Substitutions at the interface between an antibody Fv and a DUF4902 protein

The starting design is an antibody Fv, a pair of heavy and light variable domains, and it has no reliably predicted position on its target, a DUF4902 domain-containing protein from Betaproteobacteria. All structures and changes in binding described here are computed, and none is measured.

The target sequence is: MLHLELKENIEATFGAAHDVSVTLCRDAIEVSLPNGVALLVRIAERDEYAMHWRWGEAEMSIDTAPLHRGLGTYPNHLHTPDGRVLADPITEIGAQPWQNVRTLIERLLTQPLLGYESRFVYGTLEASQPQTSACANA

The starting design is: VH: EVQLVQSGAEVKKPGSSVKVSCKASGGSLKYSIVSWVRQAPGQGLEWMGGIVLILGKANYAQKFQGRVTITADESTSTAYMELSSLRSEDTAVYYCARTDPNTLGLDIWGQGTLVTVSS VL: NFMLTQPHSVSESPGKTVTISCTRSSGDIEEIAVYWYQQRPGSAPTTVIYRDTERPSGVPDRFSGSIDSSSNSASLTISGLKTEDEADYYCQSFDVITNGLVFGGGTKLTVL

Predicted starting complex, target first:
């Protein structure tokens, strides 16, 4: 239900006009952006979610696992391509799921790594073809 | 090759407004951020704000919030910057620059537009 | 919010090497990409380094960029200086929170 609603909202907002496509999975959605970002979104509750994306060989994620009490955005946090755990600059705990997902997609359309493209990411990054669907592997 | 072509120089009186255009030719700005950067005589580069053309979403440096409006027309690949309530210290060269979709830096700069606010 | 601090001016003789620093006031320099621009008098800036260390096509390999975590700074190094390198140089990074650009104050390079 929720992930179907997210899929419909993404298609209505970004669809063919922005070359964004969405695949509905059992408990997730996979979003393909025209710059080669492959985004996987799993939302259980407004305070329990994970958003993972890949651009080339670089991976990033935002999740709400309560493991990082020292962060100003606890429990939600960002995983960088070089393995750091930082405050979440994008999502707001308890916000409408669509608000958080829309904000992330809008930033990823122009900044696939949110500005974390330093020499500590895994090599030179390039736009690529969409990867194999994570939904097919689930 | 993509080029950014800006509108011509302007002479303005204090208290008026100026609107500078920035048109892309030879390519698309669809997924680029277009930034506006000014440079007063003998001074450094100062970011004023930027816009994502396809989304029509702008953000502004705090210093210019309330005086600057950045807009875009995706269909013509043109961005606009309007600065209101002009003062003599707004005399500067105003540049537009786009984010390179591959390097994510400002790879293409317009030629600059001199705005002179004369007392 | 953070600032990027550059020396106001540097000078060196042709054929020598110069390094221009760019120090970040808060937050870690290595976490966010740093870019370098060259501006000759009367001209728009052009990119000489992107993403800390990479050169655009057409930029000579005597231009190099680096990051020093211990001093929280980026550097632009120009070896084999030529008189045509005389220009202003700016570093630039991003403020991820505001989604805005931050420029350094600029450095005037004089080639004696």
């Amino acid at each position: 239900m929720l992930h179907l609603e997210l899929k419909e909202n993404i298609e209505a907002t970004f669809g063919a006009a922005h070359d964004v496509s969405v695949t509905l999975c059992r408990d997730a959605i996979e979003v393909s952006l025209p710059n080669g970002v492959a985004l996987l979104v799993r939302i259980a509750e407004r305070d329990e979610y994970a958003m993972h994306w890949r651009w080339g060989e670089a991976e990033m994620s935002i999740d709400t696992a309560p493991l990082h009490r020292g962060l100003g955005t606890y429990p939600n946090h960002l995983h960088t391509p070089d393995g750091r755990v930082l405050a979440d600059p994008i999502t707001e705990i308890g916000a409408q799921p669509w608000q958080n997902v829309r904000t992330l997609i809008e930033r990823l359309l122009t900044q696939p790594l949110l500005g974390y493209e330093s020499r500590f990411v895994y090599g030179t990054l390039e736009a690529s073809q969409p990867q194999t669907s994570a939904c097919a592997n689930a | 090759e993509v080029q950014l072509v800006q509108s011509g120089a302007e002479v303005k009186k204090p208290g008026s407004s100026v609107k500078v255009s920035c048109k892309a030719s030879g390519g698309s700005l669809k997924y680029s951020i277009v930034s506006w950067v000014r440079q007063a005589p003998g001074q450094g580069l100062e970011w004023m704000g930027g816009i994502v053309l396809i989304l029509g979403k702008a953000n502004y440096a705090q210093k210019f919030q309330g005086r600057v409006t950045i807009t875009a027309d995706e269909s013509t690949s043109t961005a606009y910057m309007e600065l209101s309530s002009l003062r003599s210290e707004d005399t500067a060269v105003y540049y537009c620059a786009r984010t390179d979709p591959n390097t994510l830096g400002l790879d293409i700069w317009g030629q600059g537009t001199l705005v002179t606010v004369s007392s | 919010n953070f600032m990027l601090t550059q020396p106001h001016s540097v000078s060196e003789s042709p054929g020598k090497t110069v390094t221009i620093s760019c120090t970040r006031s808060s937050g870690d320099i290595e976490e966010i990409a740093v870019y370098w621009y060259q501006q000759r008098p009367g001209s728009a800036p052009t990119t000489v380094i992107y993403r800390d260390t990479e050169r655009p096509s057409g930029v000579p390999d005597r231009f190099s960029g680096s990051i020093d975590s211990s001093s929280n700074s980026a550097s632009l190094t120009i070896s084999g200086l030529k008189t045509e390198d005389e220009a202003d140089y700016y570093c630039q990074s991003f403020d991820v929170i505001t989604n805005g650009l931050v420029f350094g104050g600029g450095t005037k390079l004089t080639v004696l």

Residues are numbered sequentially along each chain, not by an antibody numbering scheme. Each step makes substitutions in the best design so far, called the template, and is judged against it.

The first step, heavy Y31->S + light V96->M, gives a predicted loss in binding. In CDR-H1 an aromatic ring gives way to a small hydroxyl side chain, and in CDR-L3 a compact branched residue becomes longer and more flexible. Neither the template nor the variant can be placed on the target with confidence, so no particular contact accounts for the loss. The template is unchanged.

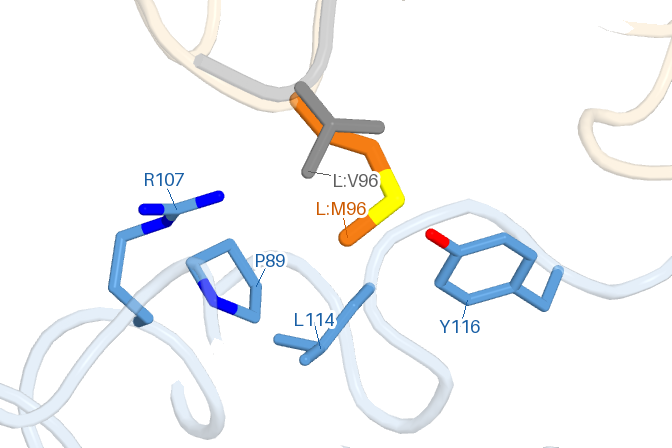
Light V96->M is shown with the old side chain in gray, the new one in orange, and target P89, R107, L114 and Y116 in blue. Throughout, dashed lines are the polar contacts of just the one model drawn; only those that persist from model to model count as bonds in the text.

With heavy K57->T + light D28->S + light E30->S + light N99->P, predicted binding is weaker. The step removes a positive charge from CDR-H2 and two negative charges from CDR-L1, and introduces a proline that restricts the backbone of CDR-L3. The pose is uncertain both before and after, which leaves open whether charge or loop shape matters more. None of these substitutions is kept.

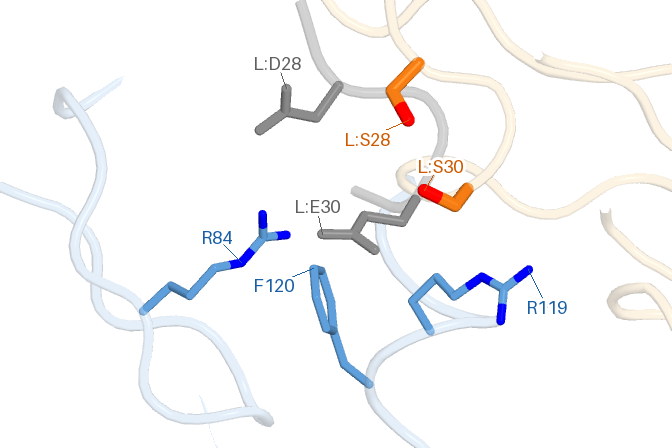
Light E30->S and light D28->S are shown with target R84, R119 and F120.

Heavy Y31->V + light I32->F is computed to be unfavorable. CDR-H1 loses an aromatic ring while CDR-L1 acquires one, and both new side chains are hydrophobic. This redistribution of bulk produces no dependable binding mode, so there are no contacts from which to explain the result, and the starting design remains the template.

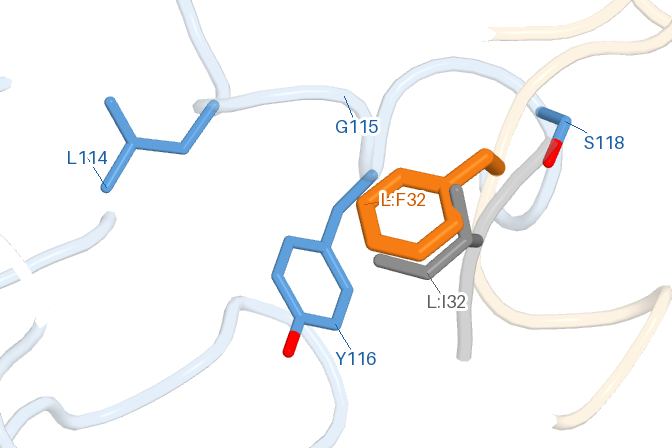
Light I32->F is shown with target L114, G115, Y116 and S118.

On making heavy I54->H + light I32->M, predicted affinity decreases. A branched hydrocarbon in CDR-H2 is replaced by a polar ring, and the one in CDR-L1 by a flexible but still nonpolar chain. The Fv again lacks a well-defined position, leaving the structural cause unknown. The pair is discarded.

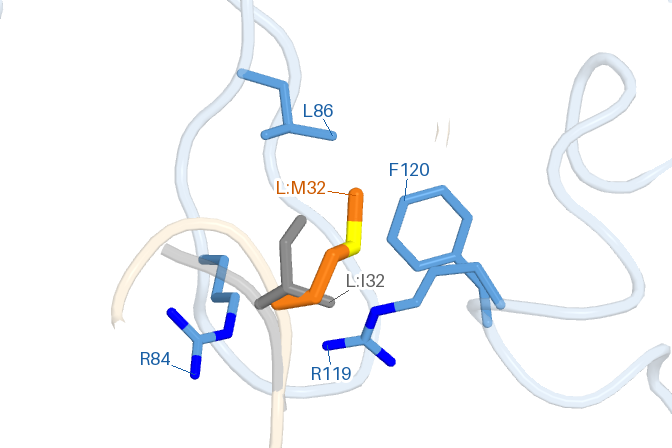
Light I32->M is shown with target R84, L86, R119 and F120, with the old binder laid onto the new pose.

The next step, heavy L55->T + light A33->L, brings a predicted loss. It makes a CDR-H2 side chain smaller and more polar while adding hydrophobic bulk to CDR-L1. Without a trustworthy model of either complex, neither change can be tied to the target surface, and neither is carried forward.

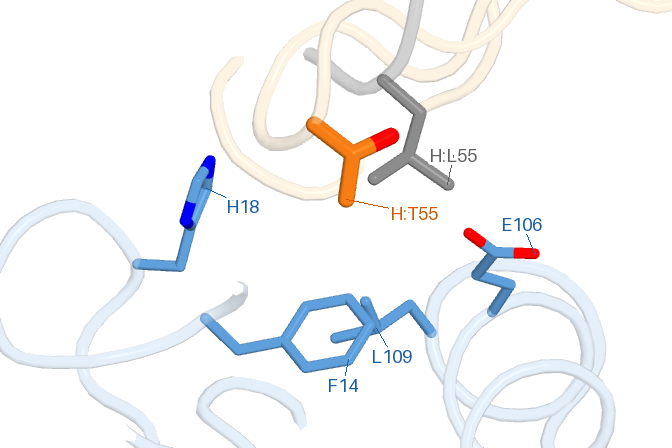
Heavy L55->T is shown with target F14, H18, E106 and L109.

For heavy Y31->W + light V96->L, predicted binding is weaker than that of the template. Both substitutions enlarge a side chain while preserving its general character, and the placement stays unresolved. Serine, valine and tryptophan at heavy 31 have now each appeared in a rejected variant. This is compatible with a preference for tyrosine, although each comes with a light-chain substitution that could be responsible.

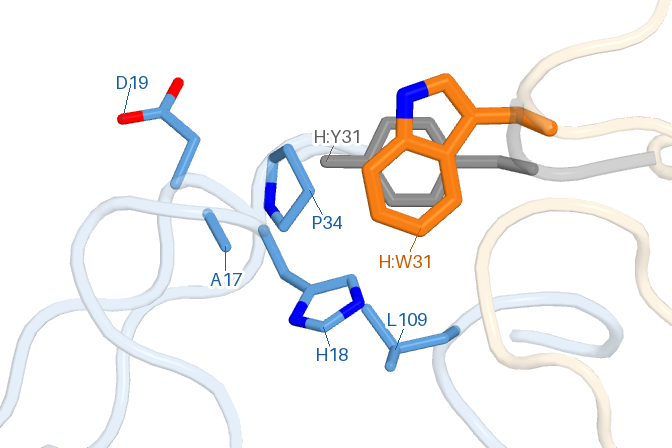
Heavy Y31->W is shown with target A17, H18, D19, P34 and L109.

Heavy N102->T + heavy L104->Q + light I32->N + light F94->Y gives a large predicted gain, and the Fv now takes up a defined position. The old residues have no reliable contacts for comparison, but the new ones are informative. Heavy Q104, in CDR-H3, hydrogen bonds to the backbone of target T110 and lies against target Q111 and E117. Light N32, in CDR-L1, hydrogen bonds to the backbone of target G115, and light Y94, in CDR-L3, to target R107 and Q111. Heavy T102, also in CDR-H3, only grazes target W55 and E117.

Three of these substitutions put a hydrogen-bonding group on a formerly nonpolar side chain. They face the end of a target helix and the loop that follows it, the kind of region where backbone groups are often free to take partners. A reasonable inference is that the amides and the tyrosine hydroxyl satisfy polar groups that leucine, isoleucine and phenylalanine could only cover. The gain belongs to the set as a whole, and all four substitutions enter the template.

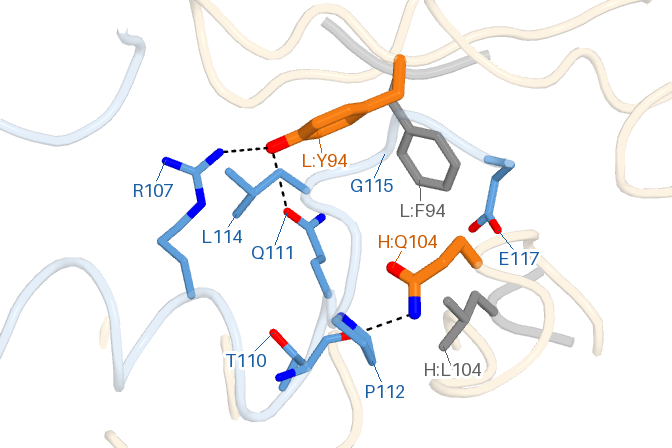
Heavy L104->Q and light F94->Y are shown with target R107, T110, Q111, G115 and E117.

Heavy Y31->F + heavy I33->Q + heavy I54->N + heavy T102->M is computed to be strongly unfavorable. In the template, heavy Y31 rests on target P34, heavy I33 on target T110 and Q111, and heavy I54 on target H18, while heavy T102 makes only marginal contact. The variant loses its defined pose. Replacing both isoleucines with amides may remove useful nonpolar packing, which would mean that polarity suits only certain parts of this interface, though the other two changes may contribute. The template stands.

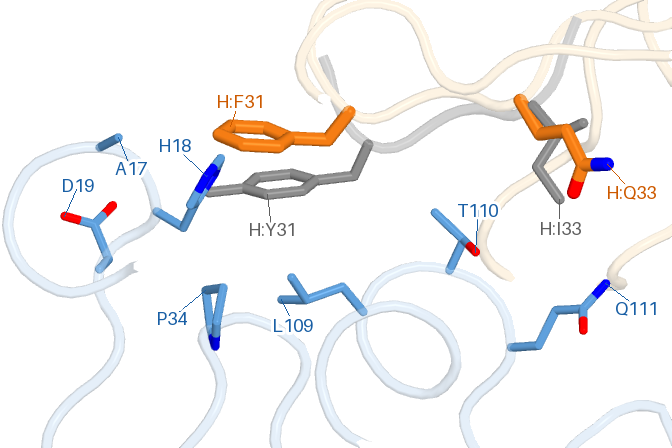
Heavy Y31->F and heavy I33->Q are shown with target H18, P34, T110 and Q111, with the variant laid onto the earlier design's pose.

With heavy L55->H + light E31->H, predicted affinity decreases sharply. Beforehand, heavy L55 lies against target E106 in the helix and light E31 against target L86 in a strand; afterwards, the complex cannot be modelled with confidence. A rigid, polar imidazole may be a poor replacement for the aliphatic parts of either side chain. The two effects cannot be separated, and both substitutions are dropped.

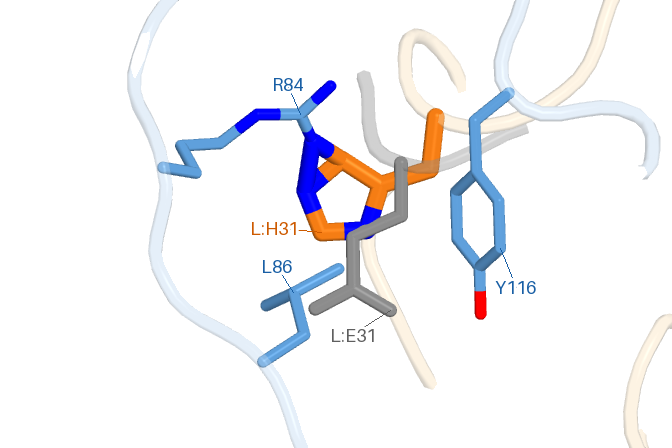
Light E31->H is shown with target R84, L86 and Y116.

The combination heavy A58->T + light A33->S + light Y94->F + light V96->S produces a large predicted loss. Heavy A58 has no persistent contact in the template, but light A33 touches target E117, light V96 sits against target P89 and Y116, and light Y94 bonds to target R107 and Q111. Phenylalanine lacks the hydroxyl for such side-chain bonds, and the serines make small nonpolar contact points polar. Either change could explain why the variant has no settled position. It is not retained.

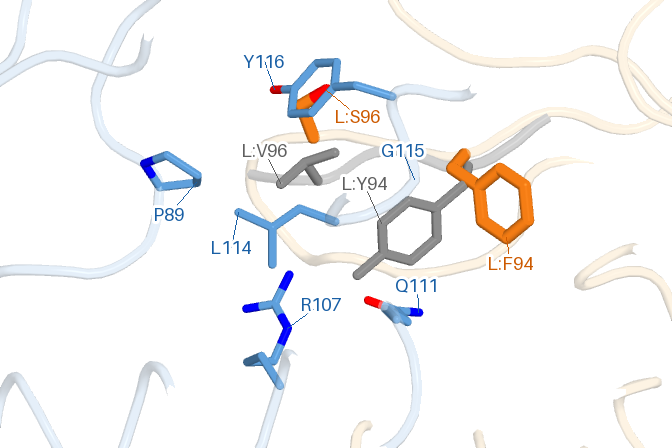
Light V96->S and light Y94->F are shown with target P89, R107, Q111 and Y116, with the variant laid onto the earlier design's pose.

After heavy P101->N + heavy Q104->L + light E31->R + light Y94->F, predicted binding is much weaker, and the pose becomes uncertain. Heavy 104 and light 94 revert to their starting residues, giving up the groups that bond to target T110, R107 and Q111. The step also reverses the charge of light 31, beside target L86, and replaces a proline that brushes target W55, T110 and P112. The result fits an important role for the hydrogen bonds without isolating it, and the template is kept.

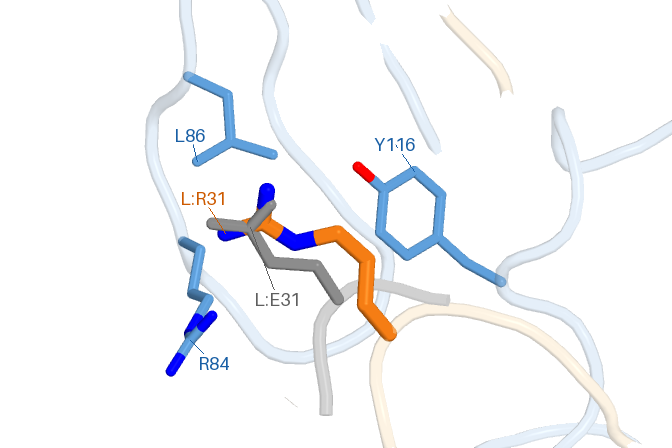
Light E31->R is shown with target R84, L86 and Y116.

Heavy Q104->K + light N32->W leads to a large predicted loss. Both template residues are amides that bond to the target backbone, at T110 and G115 respectively, and no reliable placement survives their replacement. Lysine and tryptophan can donate hydrogen bonds, but one is longer and charged and the other far bulkier. These sites therefore seem to depend on the size and geometry of at least one amide, and both amides stay.

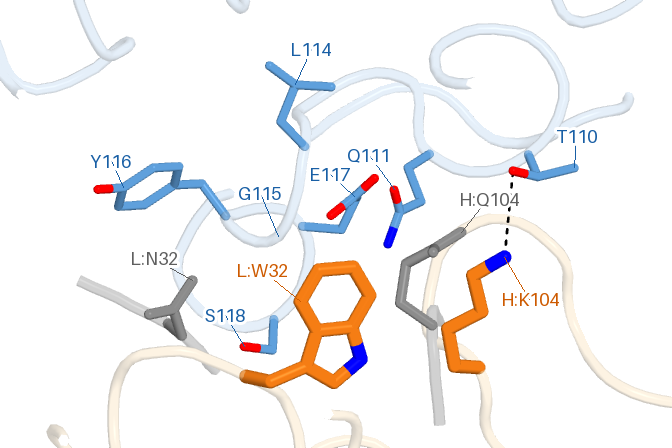
Light N32->W and heavy Q104->K are shown with target T110, Q111, G115, Y116 and E117.

The adjacent CDR-H2 substitutions heavy V52->S + heavy L53->I are computed to be favorable. Heavy V52 packs against target T110, whereas the smaller serine scarcely reaches it, and heavy 53 makes no consistent target contact as either leucine or isoleucine. The contacts do not explain the gain; relief of crowding or a change in loop conformation is only a possibility. Both substitutions join the template.

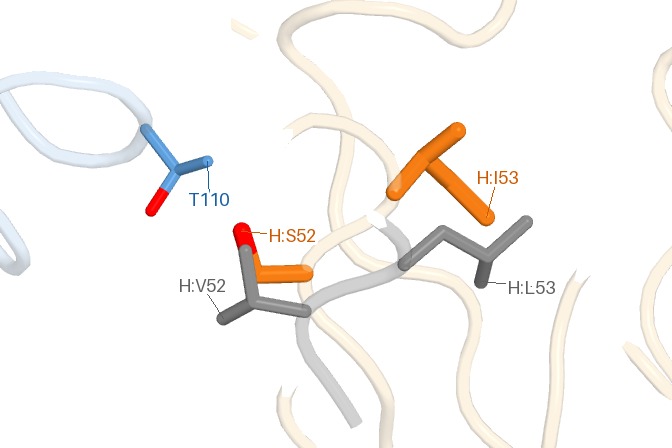
Heavy V52->S and heavy L53->I are shown with target T110.

With heavy P101->L + light I97->F, predicted affinity increases. Heavy P101 only skims target W55 and P112, whereas leucine packs against both and also against target T110 and L125. Light I97 has no stable contact, but phenylalanine reaches the target loop of A87, D88 and P89. Elsewhere, heavy Y31 gains contact with target N35. Each new side chain appears to cover surface that the template leaves unused, largely hydrophobic in the case of the leucine. Their separate contributions are unknown, and both are carried forward.

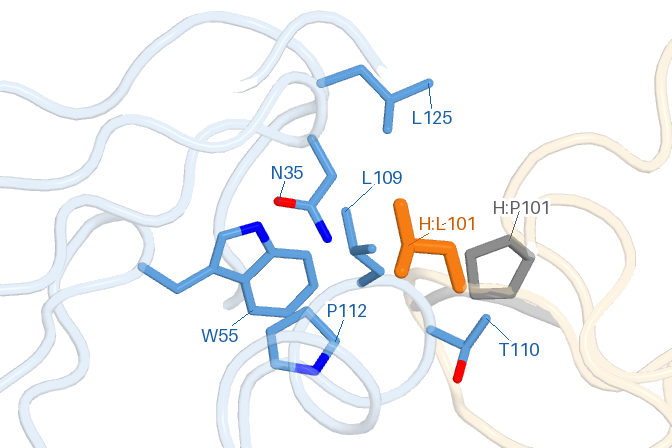
Heavy P101->L is shown with target N35, W55, L109, T110, P112 and L125.

Heavy T102->F + light Y94->T + light V96->Y + light F97->R is computed to be highly unfavorable. Heavy F102 trades the threonine's contact with target Y122 for packing against target W55, G123, T124 and L125. Light Y96 still lies against target P89 and Y116, and adds a hydrogen bond to target Y116 and, through its own backbone, to target R107. Further bonds form between the backbones of light A33 and target G115, and between light N99 and target Q111.

Against these additions, light T94 loses the tyrosine's hydrogen bonds to target R107 and Q111 and its packing on target G115, keeping only a faint contact with target Q111. Light R97 merely grazes target A87, where phenylalanine covers the loop. Heavy L55 also parts from target H18, and light R51 from target Y122. The new contacts apparently do not compensate for those lost, so additional hydrogen bonds are not in themselves evidence of a better design. The variant is set aside.

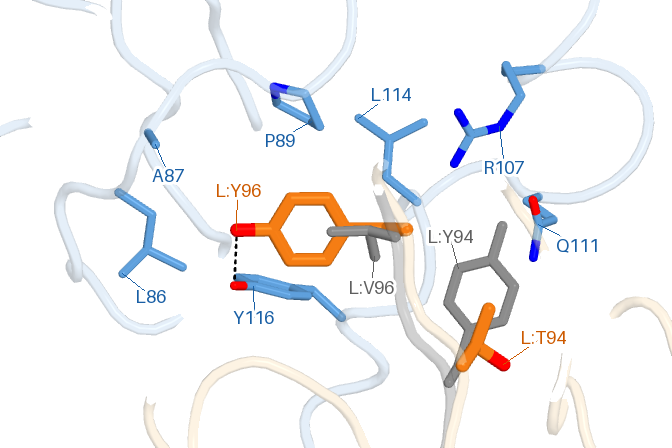
Light V96->Y and light Y94->T are shown with target A87, P89, R107, Q111 and Y116.

The best design overall carries heavy V52->S + heavy L53->I + heavy P101->L + heavy N102->T + heavy L104->Q + light I32->N + light F94->Y + light I97->F. Its predicted binding is much stronger than that of the starting design, and its interface is modelled with confidence.

Its sequence is: VH: EVQLVQSGAEVKKPGSSVKVSCKASGGSLKYSIVSWVRQAPGQGLEWMGGISIILGKANYAQKFQGRVTITADESTSTAYMELSSLRSEDTAVYYCARTDLTTQGLDIWGQGTLVTVSS VL: NFMLTQPHSVSESPGKTVTISCTRSSGDIEENAVYWYQQRPGSAPTTVIYRDTERPSGVPDRFSGSIDSSSNSASLTISGLKTEDEADYYCQSYDVFTNGLVFGGGTKLTVL

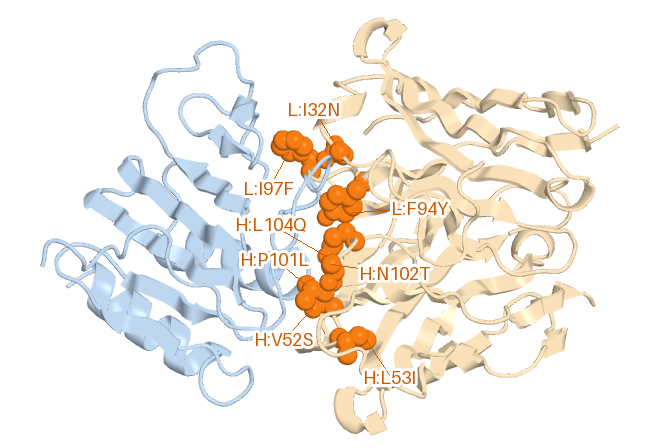
The whole final complex is shown with the target in pale blue, the binder in pale orange, and the side chains that differ from the start as orange spheres.

The predictions favor a binder that meets target R107 to G115 with neutral hydrogen-bonding side chains: glutamine at heavy 104 and asparagine at light 32 for the backbone, and tyrosine at light 94 for target R107 and Q111. Around this polar center they favor hydrophobic packing, with leucine at heavy 101 against target W55, P112 and L125, phenylalanine at light 97 over target A87 to P89, and valine at light 96 beside target P89 and Y116. The modelled interface also retains heavy Y31 on target P34, heavy I33 on target T110 and Q111, and the aliphatic heavy I54 and L55 on target H18 and L109. Heavy K30 and K57 form salt bridges with target D19 and E106 respectively, and small hydroxyl residues are accommodated at heavy 52 and 102.

The predictions disfavor designs that replace the tyrosine at light 94, exchange the two amides for hydrophobic, charged or bulky residues, or put polar side chains at heavy 33, 54 and 55 or light 97. Because every step changes several residues, these preferences are inferred from combinations and are less certain for any position taken alone.